Engineer: A lone tyrosine sits among the hydrophobic residues and glutamates of this site, on an HPt (histidine-containing phosphotransfer) domain-containing protein from Alkalimonas.

The target is: MTESFESSIHGMPVLDLQVLQSFYGELTEEEITMILQRFYQEAGAYHQRLSQALAMQNVLDIIQMAHKLKSMAAITGAQQYSTLCIQIERRMREDAFDELDHLASYLSLMWQQLEQCIQARTSQKGQA

The starting nanobody, numbered sequentially, is: QVQLQESGGGLVQPGGSLRLSCAASGSSISGLVMGWYRQDPGKGRELVALILPSGRTSYAGSVKGRFTISRDNAKNTVYLEMSSLKPEDTAVYYCNAKDLPLFQPPQHFWGQGTQVTVSS

Predicted complex (target, then binder):
């Protein structure tokens, strides 16, 4: 895991709602929260499968799951998570396996940050 | 593919009540975001009330406490109960359905509107 790779991801938004609204159009805060919760549930299944594939070093499964997750996250505005999935897929296609444990750790961290970001919206909307 | 037909509009005195209905056909509303909007002549369309598939509701500040949106998925119908009506509530009221599928472009469906007039 290189210094420039970490810096590149760290400077990106965890969640960019402008991307989401560009895709879906004008949305109320309640609609945004609903979409984000559905994304979290749907993408969560793929995240678990990618995590398992990384632990088992199953290269084909890693590529397939990272490819799906990068697209789902990109559409939703989850920029950090999407960029990490791009890097994971690229490394697998280039047979660059020397940082798999670090990539798996970062995947878990980036997912946790995304979860916290989405949950913070639900807590605020629950008071409205 | 959802078609929406509003009913229940009319003339009412200030302080009165009305119940608007929005009957949907062609597809189930159970997964859709349903809403009521209103429009005065010469103005843009304004969100009045929204109800999510979960049943969670949201209201414009000007109608909070006076209007109630509800859905009956079995009858494929959405309602707006309006009470304590004021002249400023006079508008054409439109039913709206939004399909917001994950990772696919949204779809919007509108009714043709029903007039509500609160007489001075």

Analyst: Every structure and outcome here is computed, not measured. The nanobody's CDR3 covers target Tyr24 and a neighbouring helical surface, while CDR2 lies near target Glu30 and Met34.

Engineer: In CDR2, Arg56 touches target Lys125 and hydrogen-bonds to its backbone. How does Arg56Lys rank against the start?

Analyst: The variant is predicted to bind more strongly and is carried forward. Lys56 has no stable target partner, so contacts don't explain the gain.

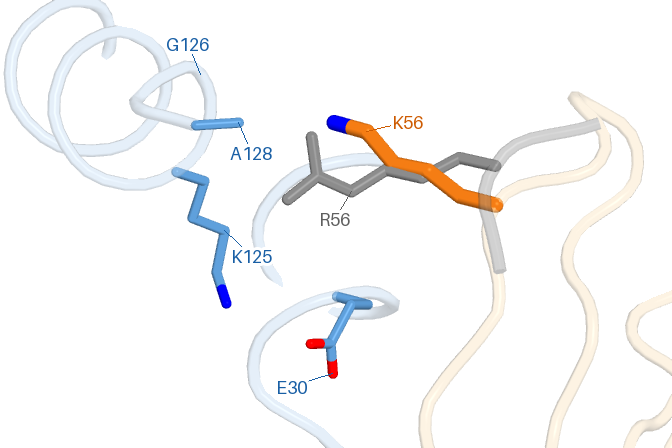
Arg56Lys, with the old side chain gray, the new one orange, and target residues including Glu30 and Lys125 blue. The close-ups each come from a single predicted structure, whose polar contacts are dashed; some don't hold up in repeat predictions, and the text doesn't count them.

Engineer: In CDR3, Lys98 forms a salt bridge with target Glu31, and Pro101's backbone hydrogen-bonds to target Tyr24. What's your estimate for Lys98Leu/Pro101Asn?

Analyst: It greatly weakens predicted binding. No reliable pose emerges. Leucine cannot form the salt bridge, which may matter, but either mutation could be responsible.

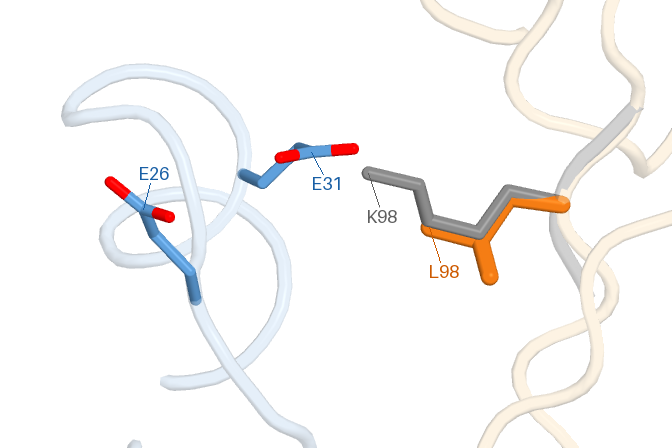
Lys98Leu, overlaid on the earlier pose, with target Glu26 and Glu31.

Engineer: CDR3's Leu100 touches target Leu27, Glu31, Met34 and Ile35. Its Phe103 touches target Phe39, Met72 and Ile75, with a backbone bond to Tyr24. Does Leu100Lys/Phe103Ile gain or lose affinity?

Analyst: It loses much of its predicted affinity and cannot be placed confidently. Adding charge and removing an aromatic ring probably suit this hydrophobic surface poorly, though the effects aren't separated.

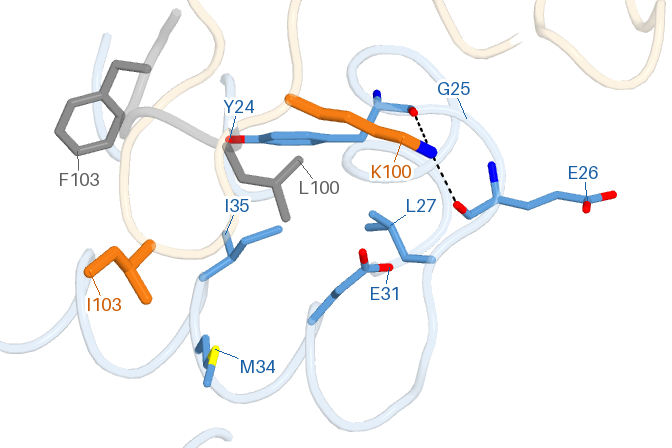
Leu100Lys/Phe103Ile with target residues including Tyr24, Leu27, Met34 and Ile35.

Engineer: Pro101 has that backbone bond, and nearby Gln104 grazes target Phe23 and Tyr24. With only Pro101Lys/Gln104Glu changed, would binding stay the same?

Analyst: No, it is predicted to increase, making this the best design so far. Both new residues only brush the target. However, Leu100's backbone now bonds to target Arg38 and Pro105 meets target Phe23, while binder Val33 and Lys98 lose some packing. The loop may settle more favourably, but neither mutation can be credited alone.

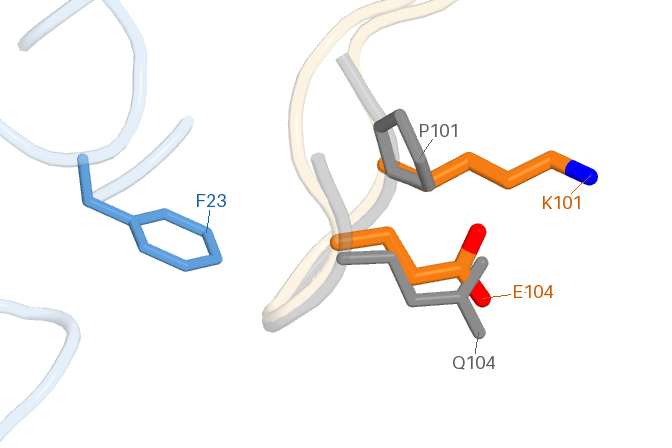
Pro101Lys/Gln104Glu with target Phe23.

Engineer: CDR2's Leu52 rests against target Glu30 and Met34. What's the verdict on Leu52Tyr?

Analyst: Unfavourable, with weaker predicted binding. Tyrosine hydrogen-bonds to target Thr28 but leaves Met34, and binder Leu50 loses its contacts. New polar interactions apparently don't repay the disturbed packing.

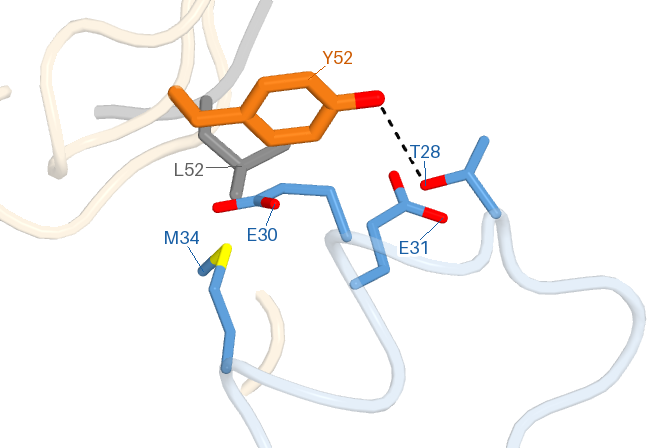
Leu52Tyr with target Thr28, Glu30, Glu31 and Met34.

Engineer: CDR3's Leu102 lies against target Arg38, Phe39 and Glu42. What's the effect of Leu102Phe?

Analyst: Strongly negative, as modelled. The ring reaches target Met72 instead of Arg38, and binder Phe103 loses target Phe39. The adjacent rings may compete for space.

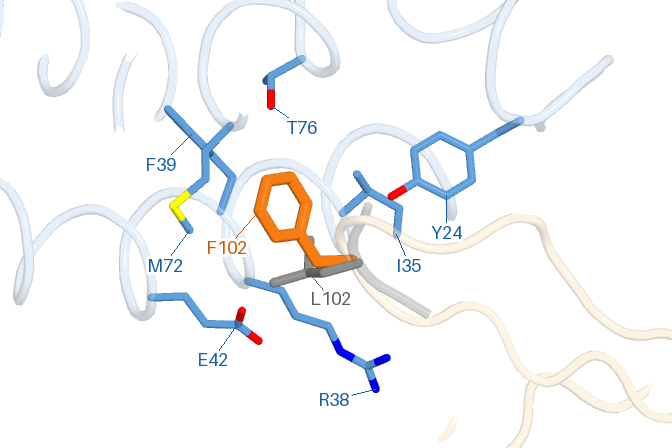
Leu102Phe with target residues including Arg38, Phe39, Glu42 and Met72.

Engineer: CDR3's Pro106 sits against target Tyr24. Which binds more strongly, Pro106Val or the best design so far?

Analyst: The best design so far, by prediction. Valine still touches the tyrosine, so proline's ring shape or backbone restraint may be what counts.

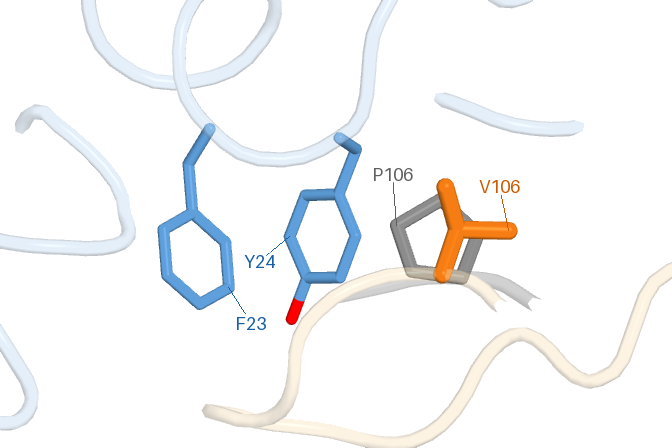
Pro106Val with target Phe23 and Tyr24.

Engineer: Leu52 contacts target Glu30 and Met34, while Phe103's ring meets target Phe39, Met72 and Ile75. Does Leu52Phe/Phe103Asn strengthen, weaken or preserve binding?

Analyst: It weakens it greatly, by this estimate, leaving the pose uncertain. Small, polar asparagine is probably a poor substitute on that hydrophobic patch, but Leu52Phe may contribute.

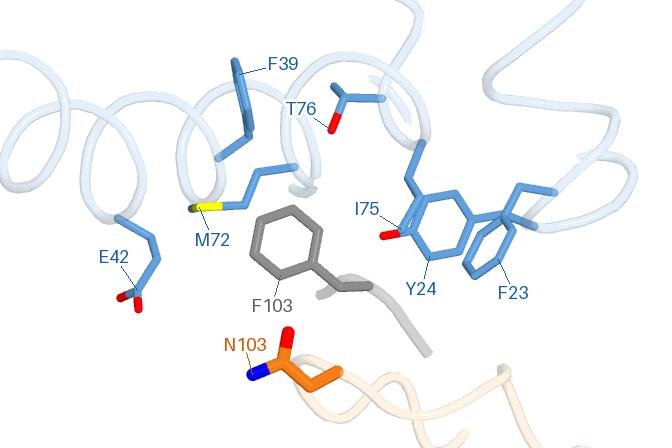
Phe103Asn, overlaid on the earlier pose, with target residues including Phe39, Met72 and Ile75.

Engineer: CDR2's Ser58 now only skims target Thr28 and Glu30. Does Ser58Lys gain or lose affinity?

Analyst: It loses predicted affinity. Lysine touches target Glu30 without forming a salt bridge, so it may add bulk with little electrostatic return.

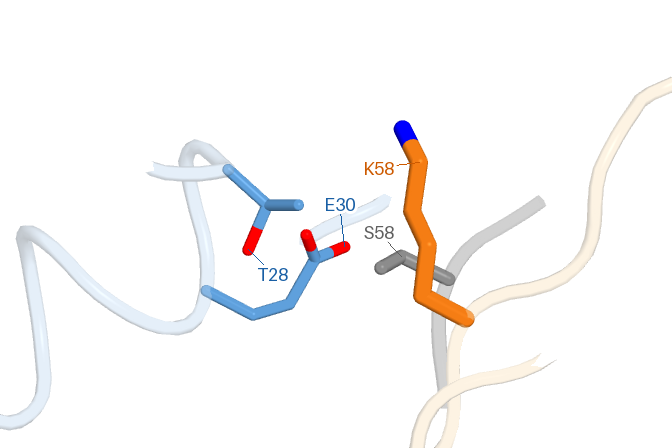
Ser58Lys with target Thr28 and Glu30.

Engineer: Lys98 pairs with target Glu31. If Lys98Arg were the only difference, would binding remain the same?

Analyst: No, it is expected to fall sharply. The salt bridge survives, so contacts don't explain the loss. Arginine's broader charged group may fit less well.

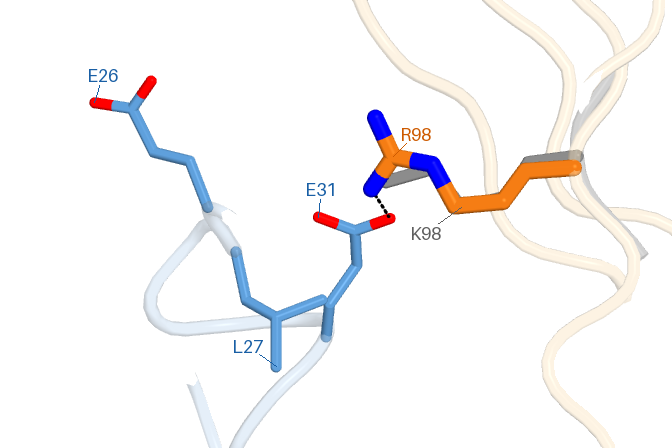
Lys98Arg with target Glu26, Leu27 and Glu31.

Engineer: Leu102 touches target Arg38, Phe39 and Glu42, and Pro106 touches target Tyr24. What's the verdict on Leu102Asn/Pro106Ser?

Analyst: Unfavourable, with far weaker predicted binding. Asn102 keeps only target Arg38, while Ser106 hydrogen-bonds to target Tyr24's backbone. Lost hydrophobic packing and a looser loop could both contribute.

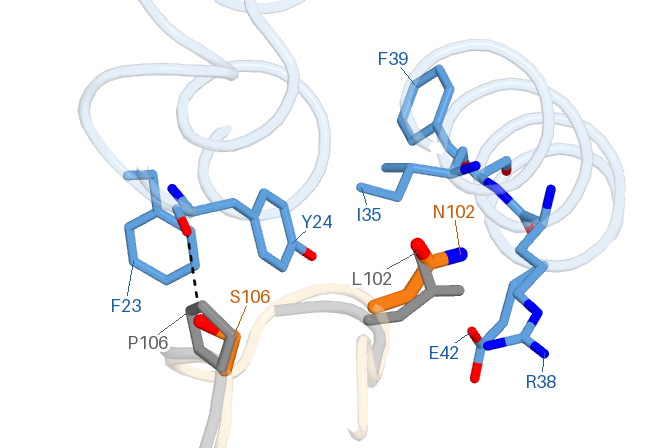
Leu102Asn/Pro106Ser with target residues including Tyr24, Arg38, Phe39 and Glu42.

Engineer: What's the effect of Pro106Glu, at that same contact with target Tyr24?

Analyst: Strongly negative, by prediction, with no dependable pose. Glutamate may free the backbone while putting charge against an aromatic ring.

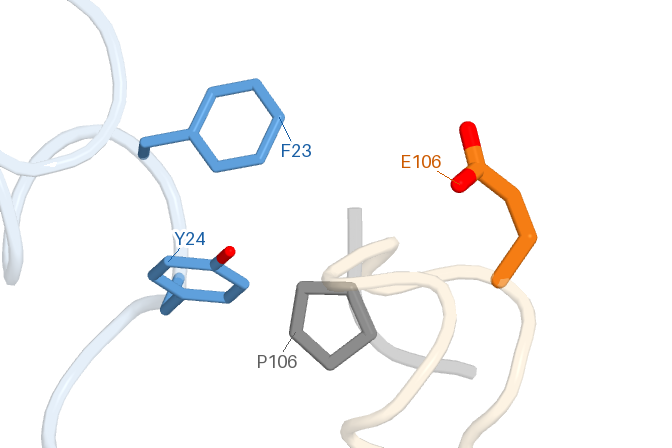
Pro106Glu, overlaid on the earlier pose, with target Phe23 and Tyr24.

Engineer: Leu100 now touches target Tyr24, Leu27, Glu31, Met34 and Ile35, with a backbone bond to Arg38. How does Leu100Phe rank?

Analyst: The best design so far is predicted to bind far more strongly. Phenylalanine keeps all those partners, so contacts offer no explanation. A flat ring may fit worse than branched leucine.

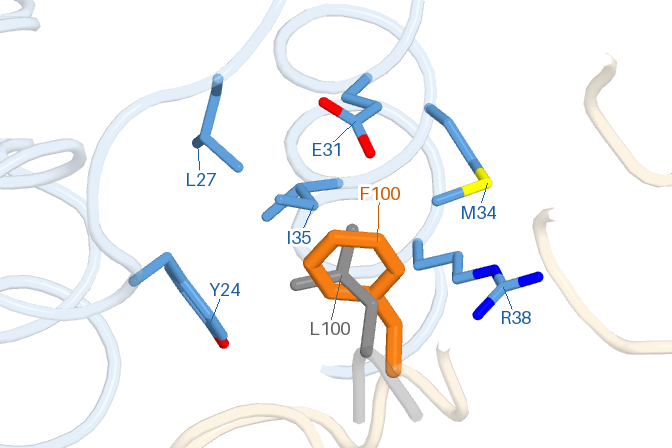
Leu100Phe with target Tyr24, Leu27, Glu31, Met34, Ile35 and Arg38.

Engineer: CDR2's Ser54 has no lasting target contact. What's your estimate for Ser54Asn?

Analyst: It strengthens predicted binding and is carried forward. Asparagine has no lasting contact either, so the reason is unclear.

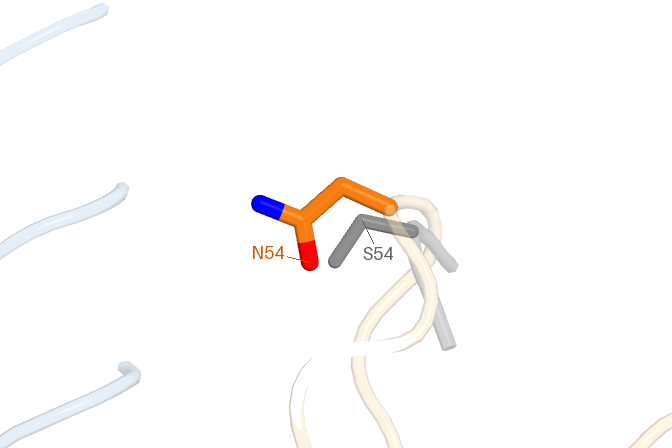
Ser54Asn, with no target residue near enough to draw.

Engineer: In this design, Ser58 touches target Thr28 and hydrogen-bonds to target Glu30. Does Ser58Gly gain or lose affinity?

Analyst: Neither; predicted affinity is about the same, and serine stays. Glycine merely grazes target Glu30, suggesting that the hydrogen bond adds little.

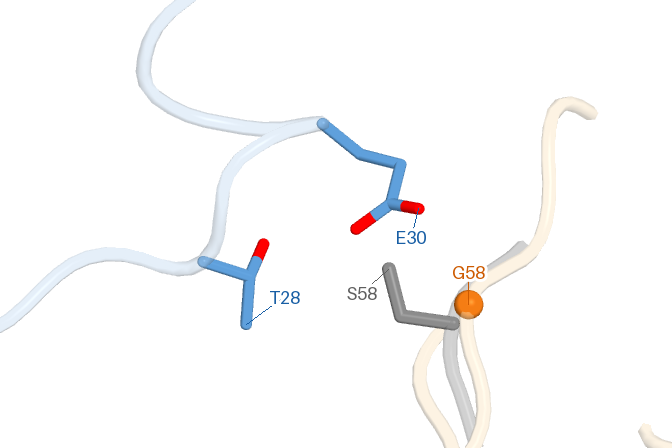
Ser58Gly with target Thr28 and Glu30.

Engineer: Pro106 still rests on target Tyr24. Would binding remain the same with Pro106Leu alone?

Analyst: No, it is predicted to drop steeply. Leucine keeps that contact, but binder Pro105 loses target Phe23, consistent with Pro106 shaping the loop.

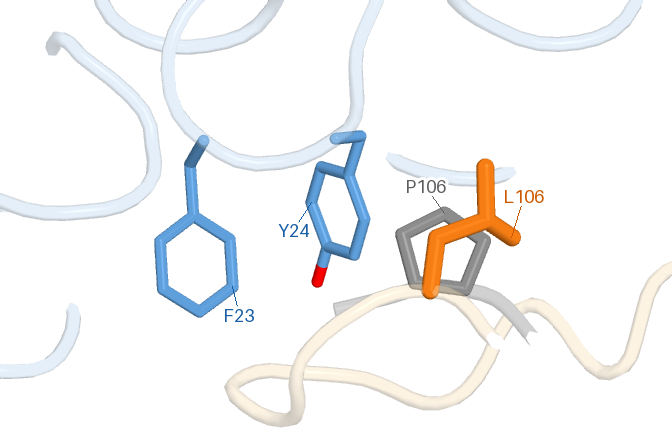
Pro106Leu with target Phe23 and Tyr24.

Engineer: CDR2's Leu50 contacts target Thr28 and Glu31. What's the verdict on Leu50Phe/Pro106Leu, which also replaces the proline against target Tyr24?

Analyst: Unfavourable, with far weaker computed binding. Phe50 trades target Glu31 for Glu30, and Leu106 keeps target Tyr24. Pro106Leu alone causes a large loss, so this trial says little about Leu50Phe.

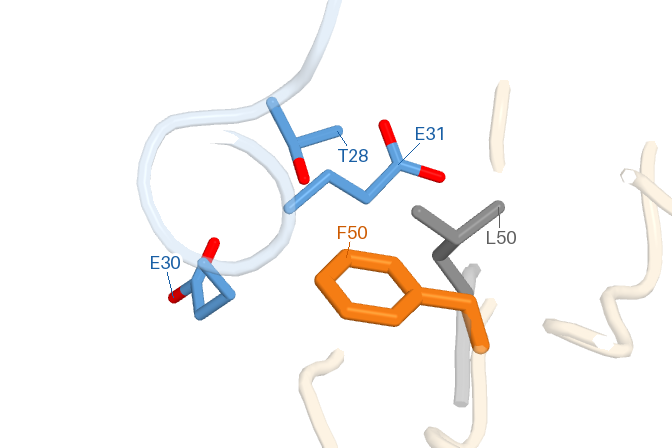
Leu50Phe with target Thr28, Glu30 and Glu31.

Engineer: What's the effect of Ser58Leu, replacing the serine that touches target Thr28 and bonds to Glu30?

Analyst: Negative, as modelled. Leucine touches both without the hydrogen bond, and binder Leu50 loses target Thr28. Since glycine is tolerated and lysine isn't, bulk seems the likely problem.

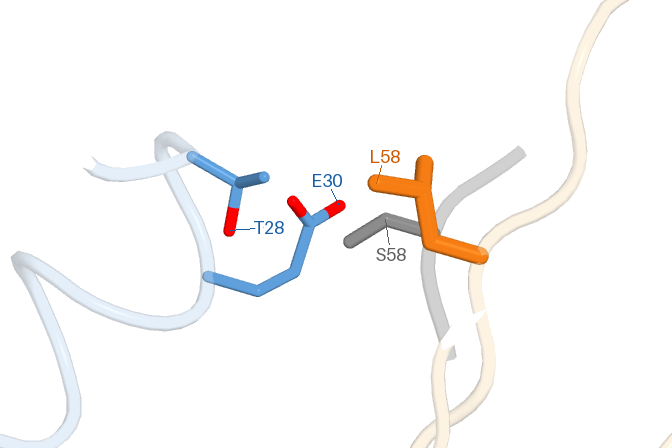
Ser58Leu with target Thr28 and Glu30.

Engineer: Which design is best overall?

Analyst: Ser54Asn/Arg56Lys/Pro101Lys/Gln104Glu, predicted to bind far better than the start, with a confidently modelled interface.

Its sequence is: QVQLQESGGGLVQPGGSLRLSCAASGSSISGLVMGWYRQDPGKGRELVALILPNGKTSYAGSVKGRFTISRDNAKNTVYLEMSSLKPEDTAVYYCNAKDLKLFEPPQHFWGQGTQVTVSS

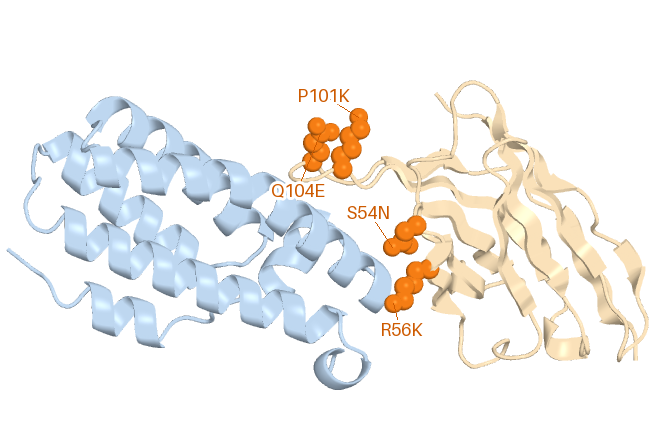
The final complex, with the target pale blue, the binder pale orange, and side chains that differ from the start as orange spheres.

Engineer: What does this target want from a binder?

Analyst: The predictions favour a closely fitted hydrophobic CDR3. That means leucine at 100 against target Leu27, Met34 and Ile35, and leucine at 102 against target Arg38 and Phe39. Phe103 covers target Phe39, Met72 and Ile75, though no trial isolates it. They also favour lysine at 98, paired with target Glu31, and proline at 106 against target Tyr24, with Pro105 beside it on target Phe23.

In CDR2, they favour keeping Leu52 on target Met34, alongside binder Leu50 and Pro53, and a small residue at 58. The predicted gains come from peripheral positions: 54, 56, and 101 with 104. They argue against aromatics in place of Leu52, Leu100 or Leu102, bulk at 58, arginine at 98 and replacing Pro106, even when the contacts appear to survive.